User: My target is an anti-sigma factor antagonist from an Armatimonadota bacterium, possibly one domain of it: MNFSVETYRLENGMPVVKLGGEVDVYTTPKMKEQLASLIESGSQRIAVDLSEVNYFDSTALGALIGALRRVKEQEGSILVIGAQPRVRRVFEVTGLDGVFEMYESADQVSKL

The starting binder is an antibody Fv: VH: QVQLQQSGADLVRPGASVKLSCTASGFTISKYSLHWVKQRPEQGLEWIGRIYPKKGETKYAPKFQDKATLTADTSSNTAYLQLSSLTSEDTAVYYCGRLTGIDSWGQGTTLTVSS VL: DIVMTQSQKLMSTSVGDRVSITCKASQILRDLLAWYQQKPGQSPKPLIYLVSTRQTGVPDRFTGSGSGTDFTLTINNVQSDDLADYFCLQAEDDSFTFGAGTKLELK

Modelled complex:
Amino acid sequence: MNFSVETYRLENGMPVVKLGGEVDVYTTPKMKEQLASLIESGSQRIAVDLSEVNYFDSTALGALIGALRRVKEQEGSILVIGAQPRVRRVFEVTGLDGVFEMYESADQVSKL
Amino acid sequence: QVQLQQSGADLVRPGASVKLSCTASGFTISKYSLHWVKQRPEQGLEWIGRIYPKKGETKYAPKFQDKATLTADTSSNTAYLQLSSLTSEDTAVYYCGRLTGIDSWGQGTTLTVSS
Amino acid sequence: DIVMTQSQKLMSTSVGDRVSITCKASQILRDLLAWYQQKPGQSPKPLIYLVSTRQTGVPDRFTGSGSGTDFTLTINNVQSDDLADYFCLQAEDDSFTFGAGTKLELK
Repeated sequence: MNFSVETYRLENGMPVVKLGGEVDVYTTPKMKEQLASLIESGSQRIAVDLSEVNYFDSTALGALIGALRRVKEQEGSILVIGAQPRVRRVFEVTGLDGVFEMYESADQVSKL
Repeated sequence: QVQLQQSGADLVRPGASVKLSCTASGFTISKYSLHWVKQRPEQGLEWIGRIYPKKGETKYAPKFQDKATLTADTSSNTAYLQLSSLTSEDTAVYYCGRLTGIDSWGQGTTLTVSS
Repeated sequence: DIVMTQSQKLMSTSVGDRVSITCKASQILRDLLAWYQQKPGQSPKPLIYLVSTRQTGVPDRFTGSGSGTDFTLTINNVQSDDLADYFCLQAEDDSFTFGAGTKLELK
């Protein structure tokens, strides 16, 4: 399962960090770099697309929480897209499904 | 203050149905999965199922598929567990809850099924 | 369903001891393994999620560990307030299951 990260923008201008594979202690730094770059360039609302992610651990969650705290300083948010059932359960068992804005698809987010 | 308040103890006859309620305050149930758990006297915890009230999505443990029905009313911030065709094996305390967080579980509802 | 086995139904201990409560899964779990504490007359309370992450407010003398099928809740420097039932829970698949529980009591 190959890790991947891609950053692109939706038609509404919102940046998306799209991940694939497993996000864990070894791969999280690459997710953090993309999120940090977007935050430092002034992005307030950032989508994280997990639709091709099959594993997401506590290290990955910690990085998302850190990014959320940074964007909240500018009244921004982190939107989570397409979490598959197992990844969604990670958010549910931690209670973070109520902290992050969770969407099923990029189409839902592009309408914002 | 986050709180889940469950309906009071109930005594019912075998063969009847009962609907237990779980009302949230301090948070909006449409944002979370809500779980129901059964605990018979001197026994462990059994997961009944969960509901995601925003879409009404449910999932049940196989043992409870034909016994339990989970519903929610987001306008009253209340989740419900309906139990059908009651038998003495349904005598238990029933908890509703979010799996994590401070005060994430209700106080439990004692159901007694007796002739 | 994934069966969660807590082979130790009852454990006797003393204040200050180190206690390890085990939980074995019938299938390999990745990390969706949690621990709950239940005191007499109370609702279950979350202790640990994702194998080893403590819930907010849980003392650091509670630690979770393990991988694959074998998981452990360790309580260091047991206090009288820790006397309770302890349950593991798996959420690795859509049908969650609890272990049968381990009761911790004072000698």

How does it sit?

Reply: Mainly against the target's helical stretch from R86 to T94. Numbering is sequential along each chain; binder residues are marked heavy or light, and unmarked ones are the target's. Light D31, light E92 and light D94 form salt bridges with R86 or R89, while light L32, light L50 and heavy CDR-H3 cover the patch of V90, V93 and T94. At the edges, light R30 pairs with E22 and heavy K55 with E104. All structures and effects here are model predictions, untested by experiment.

User: What about heavy S33T with light L32V/L50P? Heavy S33 hydrogen-bonds to E92, light L32 lies against R86, R89, V90 and V93, and light L50 against S58, V90 and T94.

Reply: Predicted affinity falls sharply, and the variant has no reliable placement. Shortening both leucines may uncover the hydrophobic patch, and proline could distort CDR-L2.

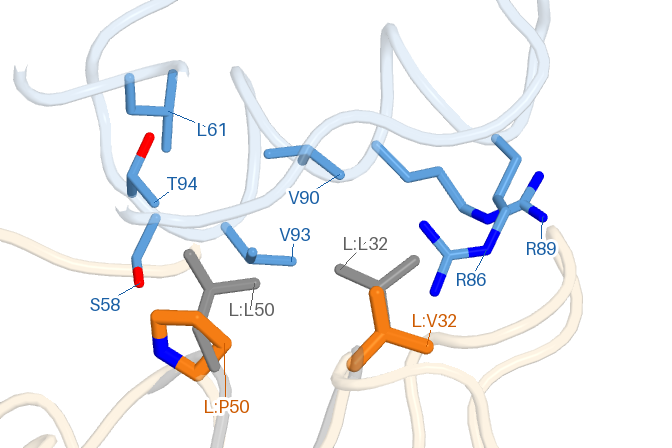
Light L32V/L50P laid onto the earlier pose near R86, V90 and T94, with old side chains gray, new ones orange and target residues blue. The close-ups each come from a single predicted structure, whose polar contacts are dashed; the text follows the consensus of the predictions, so the two can differ.

User: And heavy S33D with light Y49R? That framework tyrosine rests on T94.

Reply: The modelled interaction gets stronger, making this the current lead. The pose shifts: heavy D33 forms a salt bridge with R88, and light R49 hydrogen-bonds to the V93 backbone. The new charge pair plausibly outweighs placing an acid near E92, though neither change is isolated.

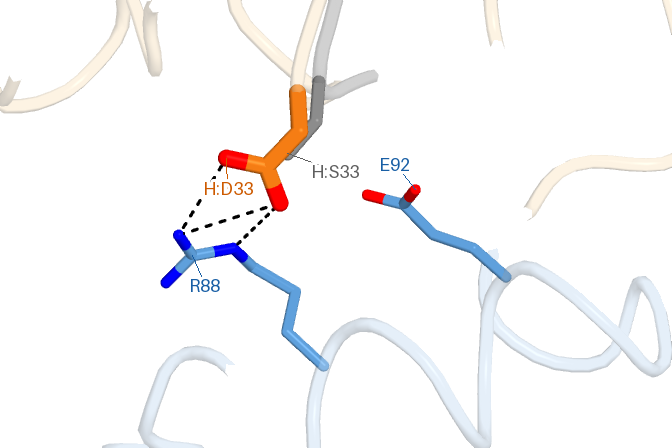
Heavy S33D near R88 and E92, with the old binder laid onto the new pose.

User: Heavy G101H with light L32Q? In the current lead, the glycine grazes E92 and the leucine contacts R86 and V90.

Reply: Predicted affinity drops steeply. Heavy H101 finds no steady partner, light Q32 only skims the helix, and heavy T100 loses its backbone bond to V93. Polar glutamine probably suits V90 poorly, and CDR-H3 may need glycine's flexibility.

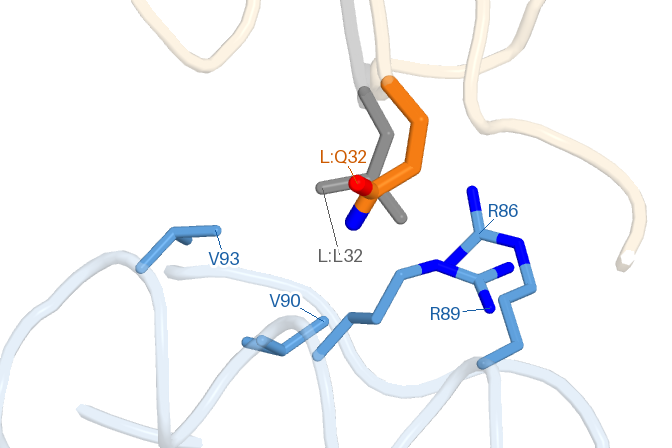
Light L32Q beside R86, R89, V90 and V93.

User: Heavy K55F/T100S with light Q55H? Heavy K55 leans on E104, heavy T100 touches R89 and bonds to E92 and V93, and light Q55 has no steady contact.

Reply: Predicted affinity is essentially unchanged, so the current lead stays. Heavy F55 spreads over M102, Y103 and E104, heavy S100 touches V93 without the threonine's hydrogen bonds, and light H55 just reaches V93. Gains and losses may cancel.

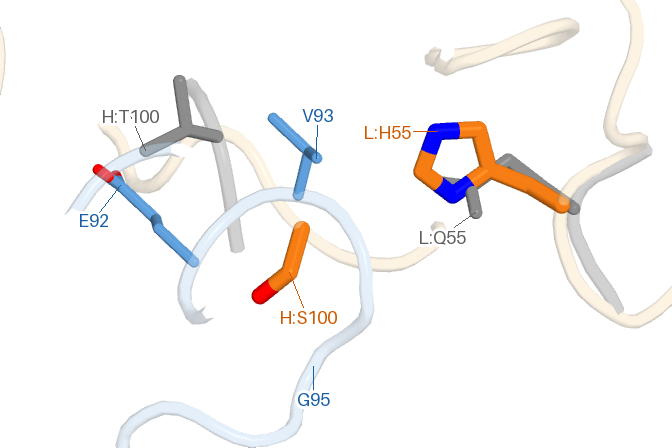
Heavy T100S and light Q55H near E92, V93 and G95, with the old binder laid onto the new pose.

User: What of light L32Y/D94S? The leucine sits against R86 and V90, and the aspartate pairs with R89.

Reply: The modelled interaction gets much weaker, with no dependable pose. Serine cannot offset R89's charge, and tyrosine may crowd the helix.

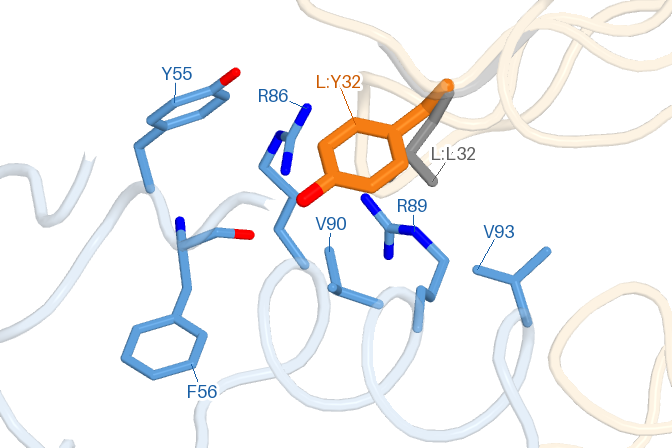
Light L32Y laid onto the earlier pose near R86, R89 and V90.

User: Light D31N/R49Y/D93S? Light D31 bonds to Y55 and pairs with R86, light R49 holds V93, and light D93 brushes R89.

Reply: A large fall in predicted affinity follows, and the pose shifts. Light N31 hydrogen-bonds to Y55 and R86 but forms no salt bridge, light Y49 returns to T94, and light S93 stays marginal. Removing two acids facing an arginine-rich surface is the likely cost.

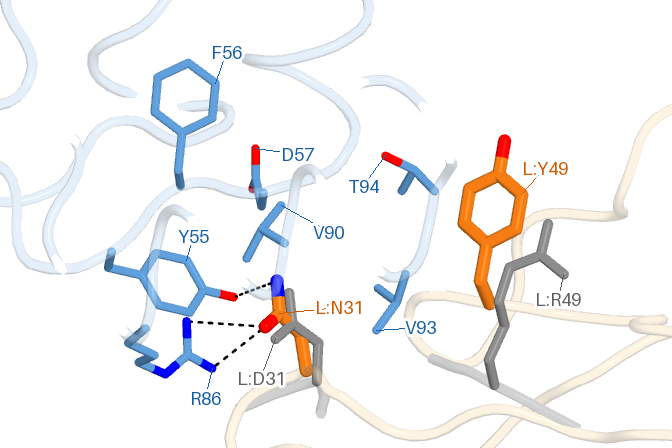
Light D31N/R49Y near Y55, R86, V93 and T94.

User: Heavy Y32E/G101P? The tyrosine lies against D97, and the glycine grazes E92.

Reply: Predicted affinity falls. Neither new residue holds a steady contact. D97 may repel the glutamate, and proline may constrain the loop.

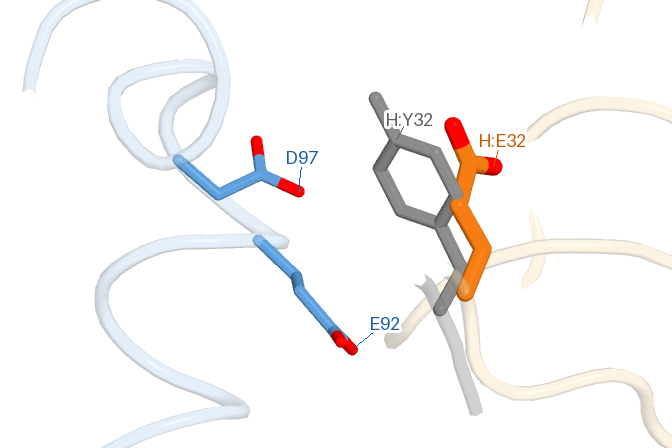
Heavy Y32E near E92 and D97.

User: Heavy K54I with light D31W? The lysine pairs with E104 and bonds to the M102 backbone, while the aspartate holds Y55 and R86.

Reply: This variant's modelled interaction is far weaker. Heavy I54 merely rests on E104, and light W31 lies against D57, S58, V90 and T94 instead. The added hydrophobic contact apparently cannot replace the lost salt bridges and hydrogen bonds.

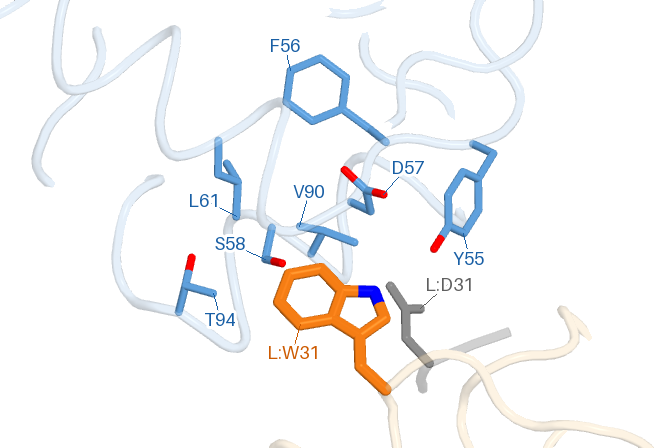
Light D31W among Y55, D57, S58, V90 and T94.

User: Heavy I102N with light L32W? The isoleucine has no steady target contact, and the leucine meets R86 and V90.

Reply: Predicted affinity falls a long way. Heavy N102 hardly reaches E92. Light W32 contacts R89, V90 and V93, but backbone bonds from heavy T100 to V93 and light E92 to R89 disappear. The large ring may wedge its neighbours away.

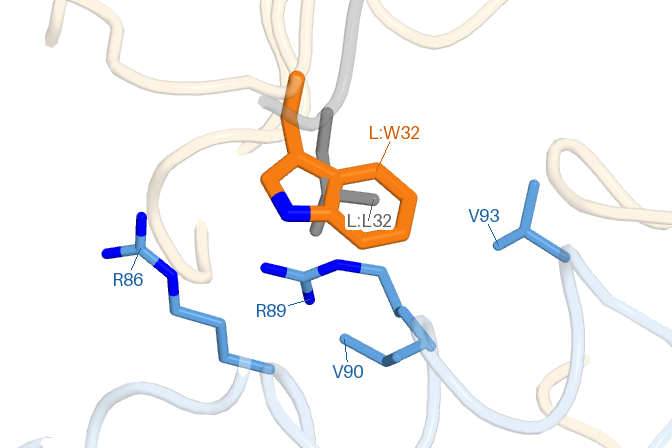
Light L32W beside R86, R89, V90 and V93.

User: Light R30Y/F96W? The arginine pairs with E22 and lies along Y55, and the phenylalanine rests against R89.

Reply: The modelled interaction weakens greatly, and no trustworthy pose emerges. Losing the E22 salt bridge or crowding R89 could each be responsible.

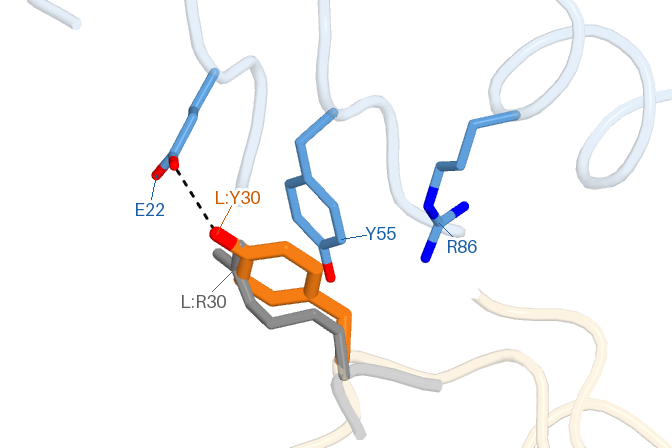
Light R30Y near E22, Y55 and R86.

User: Heavy Y32M/Y52F? Heavy Y32 touches D97, while heavy Y52 contacts R88 and hydrogen-bonds to E104.

Reply: Predicted affinity goes down. Heavy M32 has no steady partner, and heavy F52 keeps R88 but lacks the hydroxyl for E104. Heavy K54 also loses its bond to M102, so this edge probably loosens.

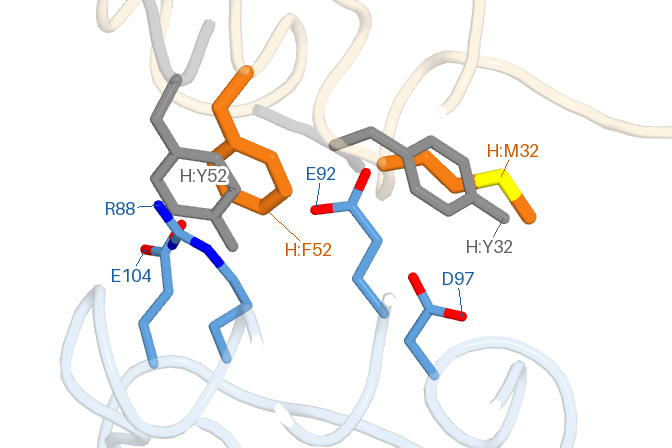
Heavy Y32M/Y52F near R88, E92, D97 and E104.

User: Heavy D33F/I102V? The aspartate pairs with R88 beside E92, and the isoleucine has no regular partner.

Reply: The modelled interaction becomes much weaker. Heavy F33 lies against R88 and E92 without a salt bridge, and heavy Y52 loses R88. Heavy V102 still makes no steady contact, so the missing charge is the likelier cause.

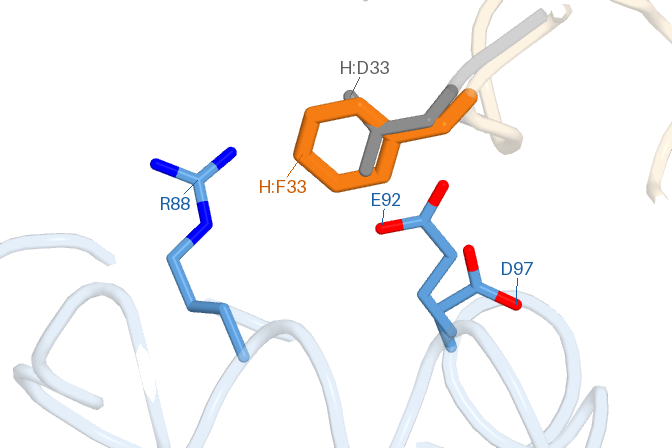
Heavy D33F near R88, E92 and D97, with the old binder laid onto the new pose.

User: Heavy T100G with light E92K? The threonine bonds to the target's E92 and V93, while light E92 pairs with R86 and bonds through its backbone to R89.

Reply: Predicted affinity falls heavily. Heavy G100 only skims the helix end, light K92 has no steady contact, and light D31 loses its bonds to Y55 and R86. The arginines probably repel lysine, while glycine offers little surface.

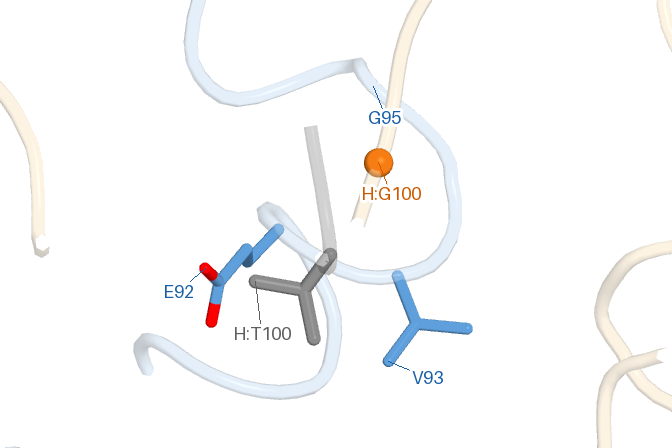
Heavy T100G near E92, V93 and G95, with the old binder laid onto the new pose.

User: Heavy K55F/T100S with light R49Y? The lysine leans on E104, the threonine holds R89, E92 and V93, and the arginine bonds to the V93 backbone.

Reply: Predicted affinity rises, and this becomes the current lead. Heavy F55 lies on Y103 and E104, heavy S100 hydrogen-bonds to the E92 and V93 backbones, and light Y49 covers V93 and T94. The same heavy changes were neutral alongside light Q55H, so tyrosine's cover of the patch may make the difference here. Its presence also suggests that light D31N/R49Y/D93S suffered from the lost acids.

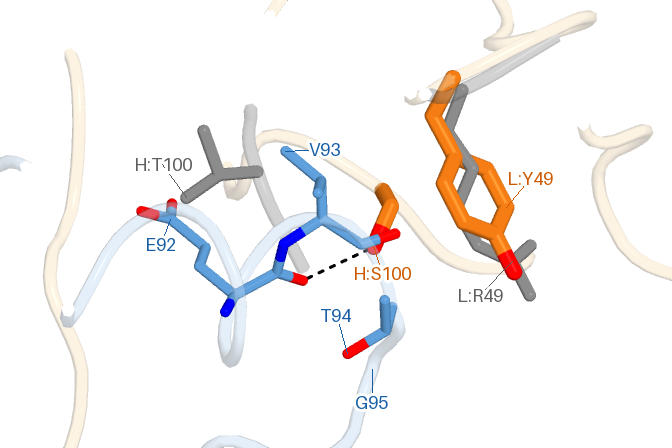
Heavy T100S and light R49Y near E92, V93, T94 and G95, with the old binder laid onto the new pose.

User: Heavy S100H with light A91L? The serine bonds to the E92 and V93 backbones, and the alanine's backbone bonds to R89.

Reply: The modelled interaction strengthens, so both carry forward into the current lead. Heavy H100 lies across V93, T94 and G95, bonding to the V93 and G95 backbones, while light L91 keeps the bond to R89. Histidine's reach over the helix end may explain the gain, despite a lost salt bridge between heavy R98 and D97, but leucine could contribute too.

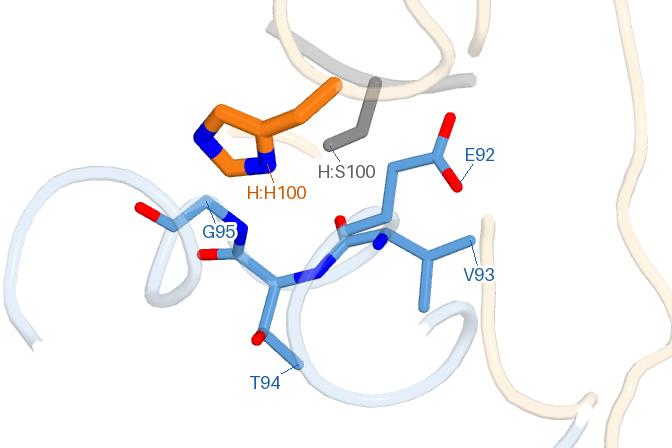
Heavy S100H beside E92, V93, T94 and G95.

User: Light L32F/L91R? Light L32 contacts R86 and V90, and light L91 has that backbone bond to R89.

Reply: Predicted affinity plunges, leaving no credible pose. Arginine would bring positive charge toward R89, and phenylalanine may fit the leucine's space badly.

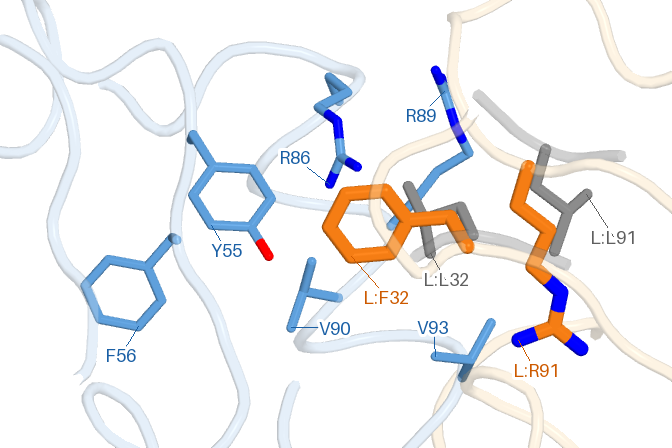
Light L32F/L91R laid onto the earlier pose near R86, R89, V90 and V93.

User: Heavy Y52L/E57D with light R30M? The tyrosine rests on R88, the glutamate pairs with R88, and the arginine pairs with E22 beside Y55.

Reply: The modelled interaction gets weaker. Heavy L52 scarcely reaches R88, the shorter heavy D57 sits near the like-charged E104, and light M30 touches Y55 and R86 but loses E22. The broken salt bridges probably account for it.

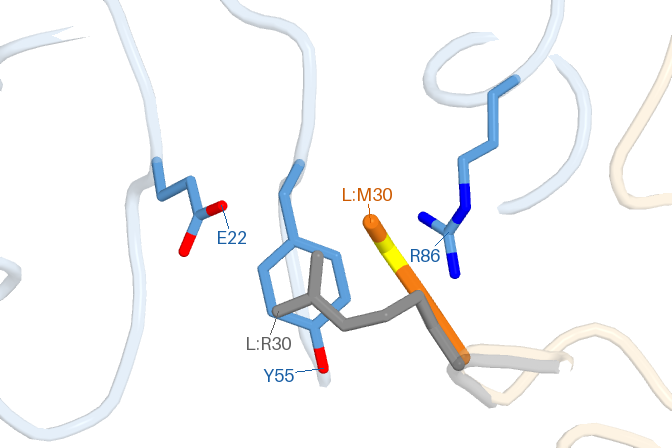
Light R30M near E22, Y55 and R86.

User: Which design comes out best, and what does this target want?

Reply: The best carries heavy S33D/K55F/T100H and light A91L, with light Y49 restored. Its predicted affinity is far above the start's, and its interface is modelled confidently: VH: QVQLQQSGADLVRPGASVKLSCTASGFTISKYDLHWVKQRPEQGLEWIGRIYPKFGETKYAPKFQDKATLTADTSSNTAYLQLSSLTSEDTAVYYCGRLHGIDSWGQGTTLTVSS VL: DIVMTQSQKLMSTSVGDRVSITCKASQILRDLLAWYQQKPGQSPKPLIYLVSTRQTGVPDRFTGSGSGTDFTLTINNVQSDDLADYFCLQLEDDSFTFGAGTKLELK

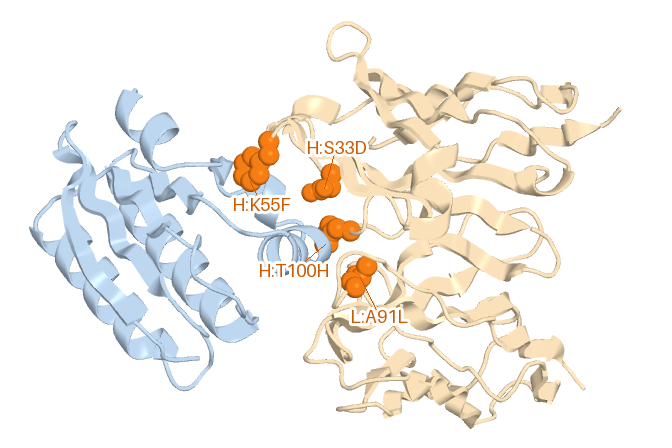
The whole final complex, with the target pale blue, the binder pale orange and side chains differing from the start as orange spheres.

The predictions favor acids around the target's arginines: light D31 and light E92 for R86, heavy D33 and heavy E57 for R88, and light D94 for R89. They favor light R30 opposite E22, and aromatics at heavy 32, 52 and 55 beside D97, R88 and Y103 respectively.

The patch of V90, V93 and T94 appears to want close, largely hydrophobic cover from light L32, light Y49, light L50 and heavy L99, with a hydrogen-bonding side chain such as heavy H100 at the helix end.

Changes always came in groups, so single positions remain inferences. Still, the predictions argue against removing those acids, adding positive charge at light 91 or 92, or replacing heavy G101. They also disfavor replacing light L32, since every variant with a smaller, polar or aromatic residue there has much lower predicted affinity.